# Mutating a nanobody against a LexA DNA-binding domain protein

The target is a LexA repressor DNA-binding domain-containing protein from Bacillaceae.

Target sequence: MFYYEEEHISRADRMKKQEEEIYTIIKDFIMKNKYSPSILEITKKSSVASKSTVFAYMHRLKNKGLIDWKPGTPRSISLTTLTEKAQ

The site spans a helical face from Ser52 to Asn63, nearby Met15, the start of a helix at Ile39 and Leu40, and a loop from Trp69 to Arg75.

Starting nanobody (120 residues, numbered sequentially): QVQLQESGGGLVQAGGSLRLSCAASGSVTRDMVFDWDRQAPGKQRELVATIVYEGLTFYADSVKGRFTISRDNAKNTVYLQMNSLKPEDTAVYYCNASEVDDDDAIISYWGQGTQVTVSS

Computed backbone of the complex, before any changes:
Amino acid sequence: MFYYEEEHISRADRMKKQEEEIYTIIKDFIMKNKYSPSILEITKKSSVASKSTVFAYMHRLKNKGLIDWKPGTPRSISLTTLTEKAQ
Amino acid sequence: QVQLQESGGGLVQAGGSLRLSCAASGSVTRDMVFDWDRQAPGKQRELVATIVYEGLTFYADSVKGRFTISRDNAKNTVYLQMNSLKPEDTAVYYCNASEVDDDDAIISYWGQGTQVTVSS
């Protein structure tokens, strides 16, 4: 295992593609359904194998100001004001 | 049930370094994501750094290049190495662990915080 990632293709390219995929799944789900997806629903729609990996990408998206959620509350993912206002 | 204990805070002059530790005990799992957050007087809490079990890390722009988050999975301990400290870094620093429970809710555990004070 490399210090940066497991494989060369898994560094920046894999992380970027999977992060974008997770964001798109969340955004499209909320826009279509008008409520938050569960983490299981995100996982089932994604190329990522597990809820814990989806969750790690959600932390990355939250740190970038693209999503938020309420701890302890299922289905509480929201698209942040930064996404709505930054355009 | 997870308990988090921060340590390593203190008073340091600008340009100095500190290393914070967050010792996690109880039902710590590989699925947990660890954050360092900070809150300065009169300001909102802000995310500083994140680390997952596999070593994936994120940083706030204000600390990139100066702070490094790391973890020792055998000791269930997360570290924040803070270099080139500035007075603007003065805050209470909190360790946070988060996981997804069986009900698909995100559950968070917080430490009590450790004070970091950077004098000019």
């Amino acid at each position: 295992m490399f210090y940066y990632e497991e494989e060369h293709i898994s560094r920046a390219d894999r992380m970027k593609k999977q992060e974008e995929e997770i964001y798109t799944i969340i955004k499209d789900f909320i826009m279509k359904n008008k409520y938050s997806p569960s983490i299981l629903e995100i996982t089932k729609k994604s190329s990522v194998a597990s809820k814990s990996t989806v969750f790690a990408y959600m932390h990355r998206l939250k740190n970038k100001g693209l999503i938020d959620w309420k701890p302890g509350t299922p289905r509480s993912i929201s698209l942040t004001t930064l996404t709505e206002k930054a355009q | 049930q997870v308990q988090l204990q921060e340590s390593g805070g203190g008073l340091v002059q600008a340009g100095g370094s500190l290393r914070l530790s967050c010792a996690a005990s109880g039902s710590v799992t590989r699925d947990m994501v660890f954050d360092w957050d900070r809150q300065a007087p009169g300001k909102q809490r802000e995310l500083v750094a994140t680390i997952v079990y596999e070593g994936l890390t994120f940083y706030a722009d204000s600390v990139k290049g100066r702070f490094t988050i790391s973890r020792d999975n055998a000791k269930n301990t997360v570290y924040l190495q803070m270099n080139s400290l500035k007075p603007e870094d003065t805050a209470v620093y909190y360790c946070n662990a988060s996981e997804v429970d069986d009900d698909d809710a995100i559950i968070s555990y917080w430490g009590q915080g450790t004070q970091v004070t950077v004098s000019s």

Initially, the binder's CDR1 meets target Phe55, CDR2 reaches Met15 and Arg60, and CDR3 lies across Ile39, Phe55 and the loop. Every structure here is computed, and each effect comes from a model's assessment of the interface rather than a measurement. Each design is made from, and compared with, the best so far: the incumbent.

## 1. Asp104Gly

Applied to this binder, Asp104Gly is predicted to be detrimental to binding. In CDR3, Asp104 rests against target Ser38 and Ile39 and hydrogen-bonds to the backbone of Ile39 and Leu40. A carboxylate suits the exposed amides at the start of a helix. Glycine removes it and adds flexibility, which may be why the model cannot place the variant reliably.

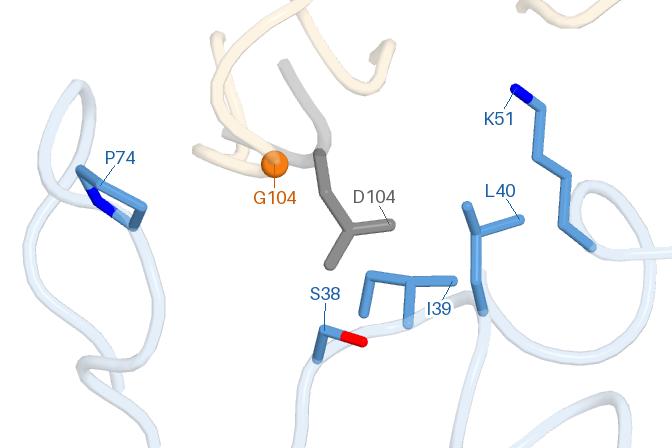
Asp104Gly near target Ser38, Ile39 and Leu40, with the old side chain gray, the new one orange and target residues blue. Only one of the repeated predictions is pictured each time, with dashes for its possible hydrogen bonds; the text goes by what most predictions agree on, which may be fewer bonds.

## 2. Thr50Trp

Under the Thr50Trp variant, interaction with the target is expected to be disfavoured. Thr50 in CDR2 has no consistent target contact, yet with tryptophan the docking becomes uncertain. The large ring may crowd the interface.

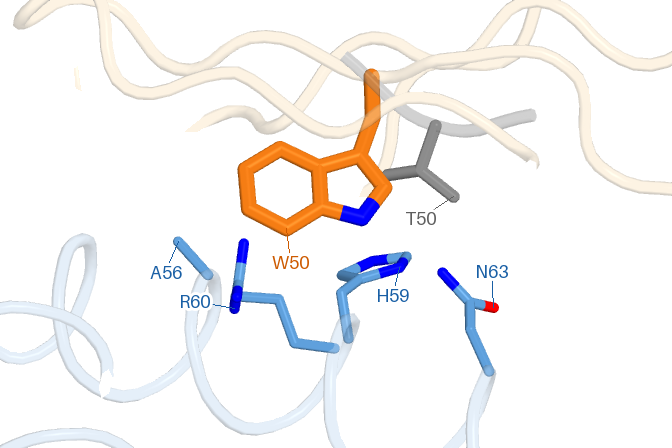
Thr50Trp near target Ala56, His59, Arg60 and Asn63.

## 3. Asp31Trp

From what the model says, Asp31Trp likely has little effect on binding. Asp31 in CDR1 only grazes target Ser52. Trp31 hydrogen-bonds to that serine through its backbone, and binder Val100 gains contact with target Lys51, but neither brings a clear advantage.

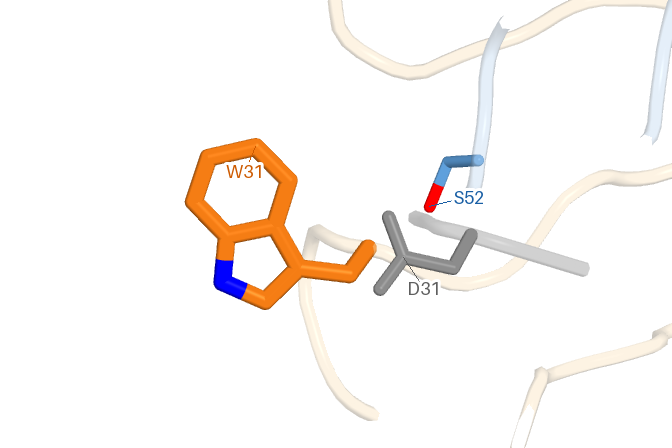
Asp31Trp beside target Ser52.

## 4. Phe58Ala and Val100Leu

Against the target, Phe58Ala with Val100Leu makes for a worse predicted binder. Phe58 in CDR2 lies against target Arg60, and Val100 in CDR3 against Ile39. The variant has no dependable binding mode. Losing the ring or lengthening the valine could each spoil the fit.

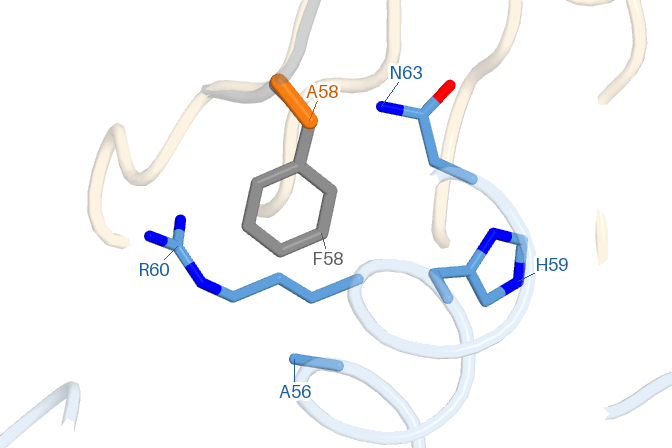
Phe58Ala near target Ala56, His59 and Arg60, with the variant laid onto the earlier pose.

## 5. Asp31Asn

Asp31Asn is predicted to be neutral for binding. Asparagine brushes target Ser52 just as aspartate does. Together with the tryptophan result, this suggests that neither charge nor size matters much at this CDR1 position.

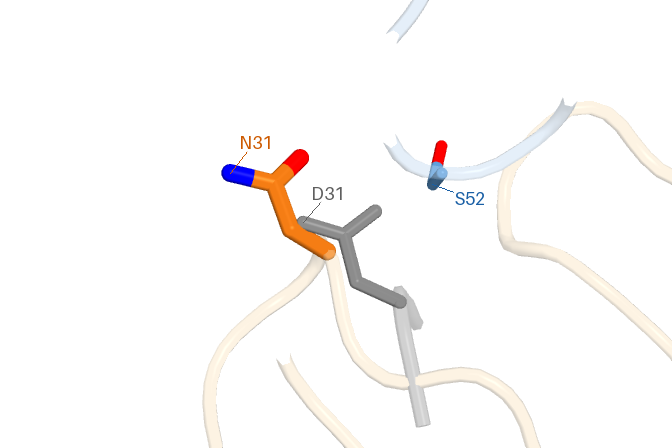
Asp31Asn beside target Ser52.

## 6. Tyr59Arg

Under Tyr59Arg, the modelled interaction is essentially unaffected. Neither side chain at this CDR2 position holds a contact with the target, so the added charge presumably finds no partner there.

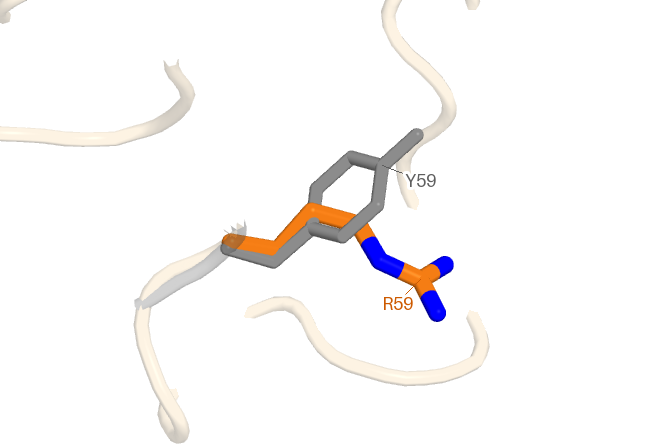
Tyr59Arg, with the old binder laid onto the new pose and no target residue close enough to draw.

## 7. Thr50Arg

According to the model, Thr50Arg likely diminishes binding. As with tryptophan, replacing this non-contacting CDR2 threonine leaves the complex poorly defined. The two replacements differ in chemistry but are both large, which points to limited room.

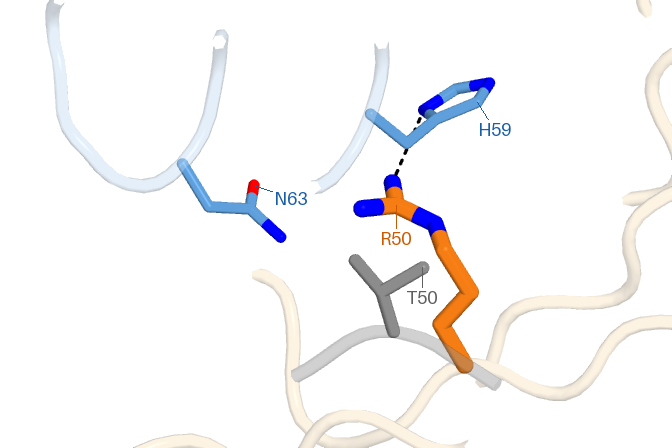
Thr50Arg near target His59 and Asn63.

## 8. Tyr59His

Tyr59His makes for an essentially unchanged binder in the prediction. Histidine, like tyrosine and arginine, forms no lasting target contact, so this side chain appears to contribute little.

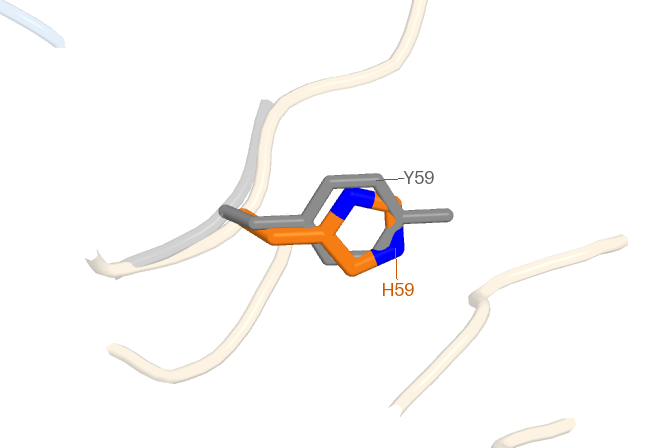
Tyr59His, with the old binder laid onto the new pose and no target residue within drawing range.

## 9. Val33Thr and Ile106Thr

Applied together, Val33Thr and Ile106Thr are predicted to be detrimental to binding. Val33 in CDR1 touches target Phe55. Ile106 in CDR3 nestles against target Ile39, Phe55 and Trp69, with a backbone-to-backbone hydrogen bond to Gly72. The variant cannot be docked with confidence. Both mutations put a hydroxyl beside a hydrophobic patch, and this design cannot separate their effects.

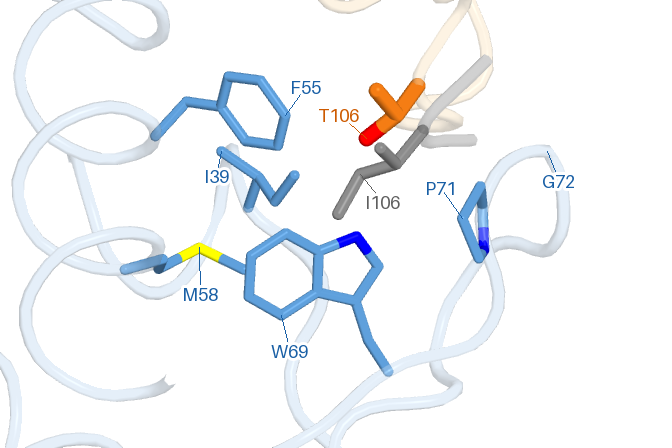
Ile106Thr among target Ile39, Phe55, Trp69 and Gly72.

## 10. Asp35Tyr and Phe58Val

With Asp35Tyr and Phe58Val, the interaction is expected to be largely unaffected. In CDR1, Tyr35 leans on target His59, which aspartate only skims, while Val58 in CDR2 keeps the contact with target Arg60. Binder Leu47 also reaches His59, binder Thr57 hydrogen-bonds to target Arg11, and the backbone of binder Tyr59 bonds to Arg60. The extra contacts may merely offset the lost ring.

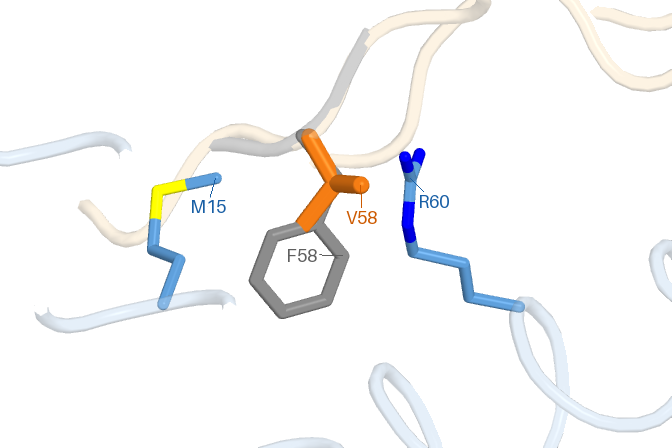
Phe58Val near target Met15 and Arg60, with the old binder laid onto the new pose.

## 11. Asp103Pro

From what the model says, Asp103Pro likely weakens binding. Asp103 in CDR3 has only a glancing contact with target Pro74, but the proline variant settles into no clear position. Proline restricts the backbone and may distort the turn that presents neighbouring Asp104.

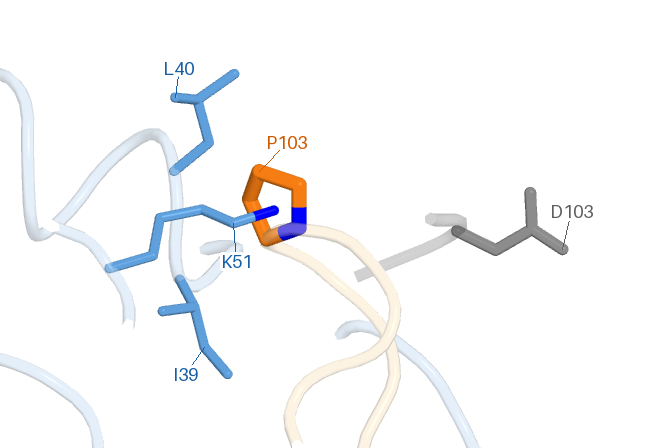
Asp103Pro near target Ile39, Leu40 and Lys51, with the variant laid onto the earlier pose.

## 12. Glu99Leu and Asp103Trp

Against the target, Glu99Leu with Asp103Trp makes for a better predicted binder. Both sit in CDR3. Leu99 loses glutamate's faint contact with target Phe55, and Trp103 only grazes Pro74, as aspartate does. Elsewhere, binder Asp35 and framework Leu47 settle against target His59.

The mutated residues' own contacts do not explain the gain. Removing two charges from an acidic loop might alter its shape, but neither mutation can be credited alone. This design becomes the incumbent.

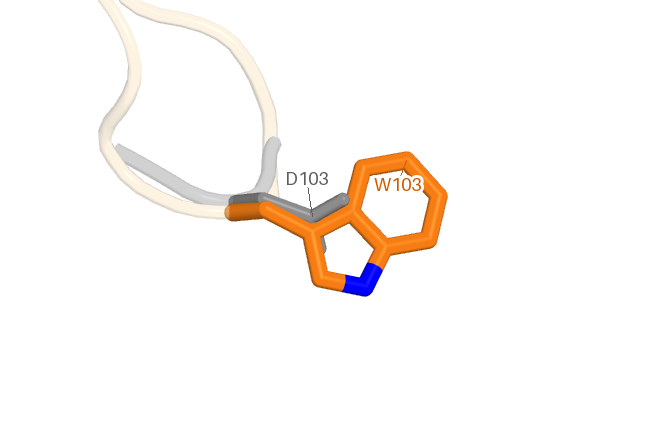
Asp103Trp, with no target residue close enough to draw.

## 13. Leu56Arg and Phe58Leu

Applied to the incumbent, Leu56Arg with Phe58Leu is predicted to be detrimental to binding. In CDR2, Arg56 trades leucine's contact with target Met15 for one with Thr53 and hydrogen bonds to Gln18 and Tyr57. Phe58 now spans target Met15, Ala56, Tyr57 and Arg60, and leucine keeps all but Arg60.

Binder Thr50 gains target Ala56, while binder Asp104 loses its packing with Ile39 and its bond to Leu40. The new polar contacts may not repay the lost hydrophobic cover.

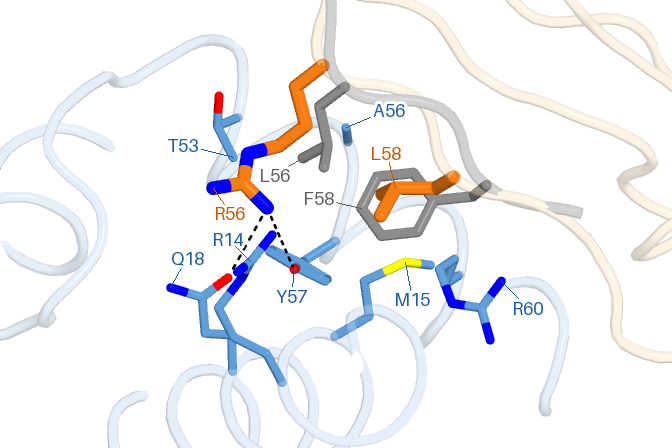
Leu56Arg and Phe58Leu near target Met15, Gln18, Tyr57 and Arg60.

## 14. Ser98Leu

Under the Ser98Leu variant, interaction is expected to be disfavoured. Ser98 in CDR3 sits against target Phe55, and with leucine the binder's placement becomes unreliable. A hydrophobic side chain would ordinarily suit an aromatic neighbour, so space is the likelier problem.

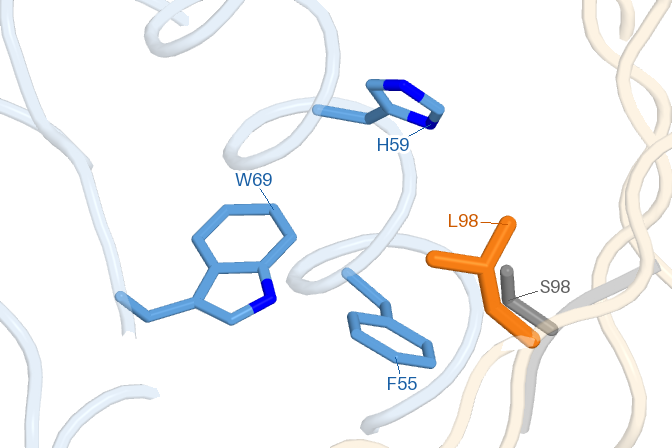
Ser98Leu near target Phe55, His59 and Trp69.

## 15. Ile106Thr

The model suggests that Ile106Thr likely enhances binding. Threonine keeps the contact with target Phe55 and the backbone bond to Gly72, but gives up Ile39 and Trp69. Binder Val33 gains target Ala56 and His59. Binder Asp104 gains target Pro74, while losing its packing with Ile39 and its bond to Leu40.

The smaller side chain may let the binder sit closer to the helical face. The result also casts suspicion on Val33Thr in design 9, although the background differs. Thr106 joins Leu99 and Trp103 in the incumbent.

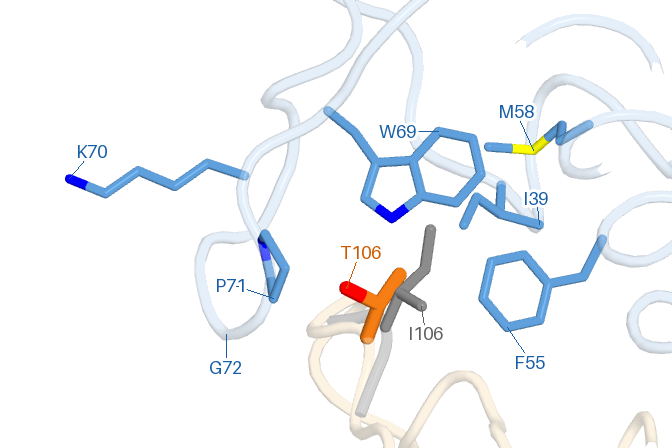
Ile106Thr among target Ile39, Phe55, Trp69 and Gly72.

## 16. Gly55Asp and Val100Leu

Gly55Asp with Val100Leu makes for a much worse predicted binder. Gly55 in CDR2 lightly touches target Arg11, and Val100 now fits among target Ile39, Lys51 and Phe55. No credible complex emerges for the variant. Val100Leu also appears in design 4, hinting that leucine fits poorly, but it is never tested alone, and losing glycine could strain CDR2.

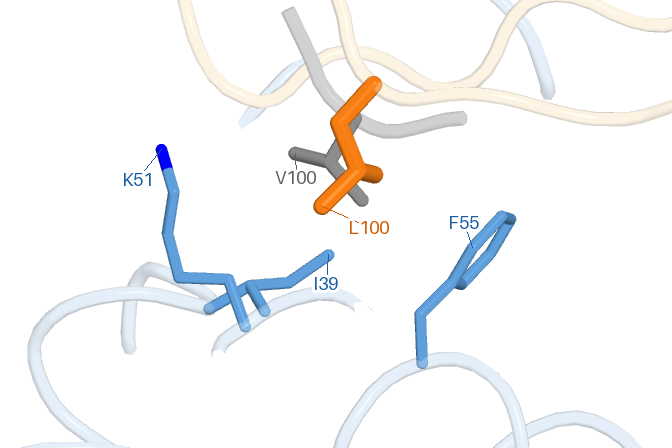
Val100Leu among target Ile39, Lys51 and Phe55.

## 17. Val33Gln

Val33Gln is predicted to be strongly detrimental to binding. Val33 now lies against target Ser52, Phe55, Ala56 and His59, and glutamine leaves the docking unresolved. A longer, polar side chain probably suits this close, largely nonpolar fit poorly.

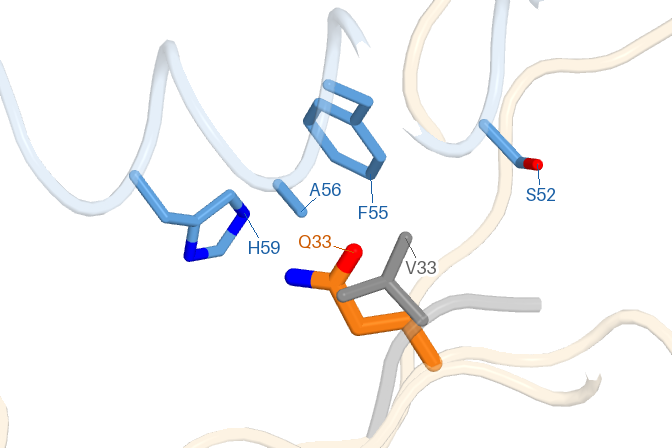
Val33Gln facing target Ser52, Phe55, Ala56 and His59.

## 18. Val33Asp

Under Val33Asp, the computed interaction is heavily disfavoured. Valine's contacts along the helix again give way to an uncertain arrangement. Aspartate is close to valine in size, so burying a charge is the probable cost. Every replacement tried here adds polarity.

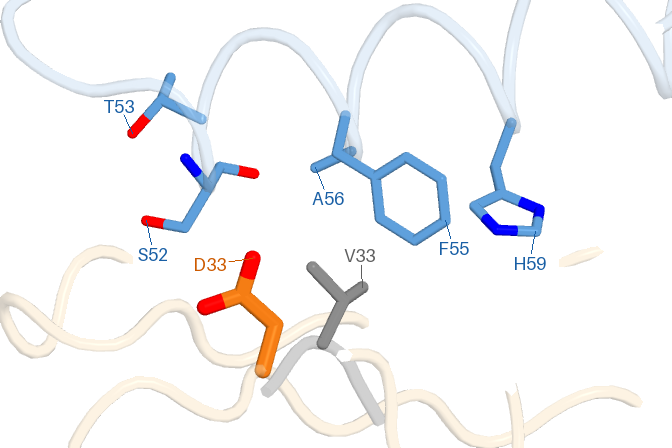
Val33Asp facing target Ser52, Phe55, Ala56 and His59.

## 19. Ala105Arg

From what the model says, Ala105Arg likely enhances binding by a large margin. In CDR3, arginine lies against target Gly72 and Pro74, the same partners as alanine, so the contacts alone do not explain the gain. Its long chain may cover the target loop more fully, or its charge may steady the binder's nearby aspartates. This design becomes the incumbent.

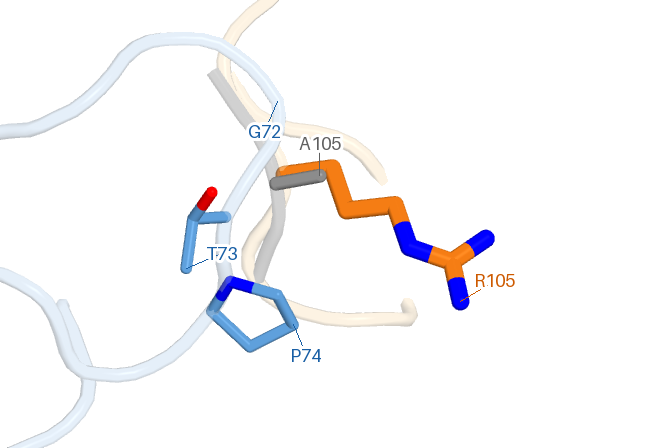
Ala105Arg beside target Gly72, Thr73 and Pro74.

## The best design

The best design carries Glu99Leu, Asp103Trp, Ala105Arg and Ile106Thr, all in CDR3. It is predicted to bind far better than the starting nanobody, with a confidently modelled interface.

Final sequence: QVQLQESGGGLVQAGGSLRLSCAASGSVTRDMVFDWDRQAPGKQRELVATIVYEGLTFYADSVKGRFTISRDNAKNTVYLQMNSLKPEDTAVYYCNASLVDDWDRTISYWGQGTQVTVSS

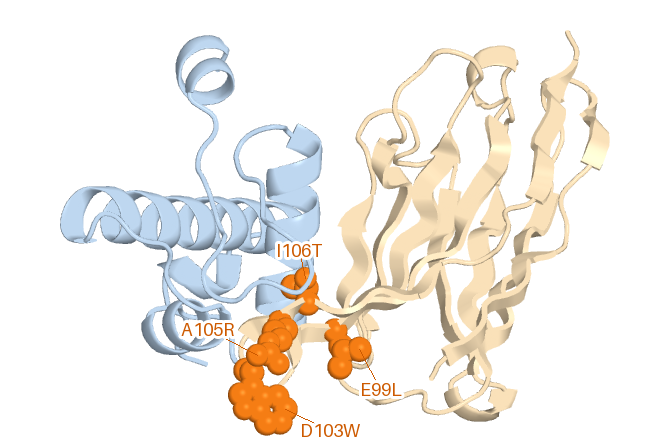
The final complex, with the target pale blue, the binder pale orange and side chains that differ from the start as orange spheres.

## What this target wants

Around target Phe55, the predictions favour compact side chains: nonpolar valine at binder positions 33 and 100, serine at 98 and threonine at 106. In the final model, Thr106 also touches target Trp69 and keeps its backbone bond to Gly72.

Along the target loop, they favour arginine at binder position 105, against Gly72 and Pro74. They also favour keeping binder Asp104, which in the final model hydrogen-bonds to the backbone of target Ile39 and Arg75. Binder Leu99 and Trp103 are supported only as a pair.

On the helical face, hydrophobic binder Leu56 and Phe58 cover target Met15, with Phe58 extending to Ala56, Tyr57 and Arg60, although valine at 58 is tolerated alongside Tyr35. Binder Leu47 meets target His59, Arg60 and Asn63, and binder Asp35 hydrogen-bonds to His59.

Within the binder, the predictions argue against polar or charged residues at 33, bulk at 50 or 98, proline at 103, glycine at 104 and, less certainly, leucine at 100. Positions 31 and 59 accept the substitutions tried but offer no predicted gain.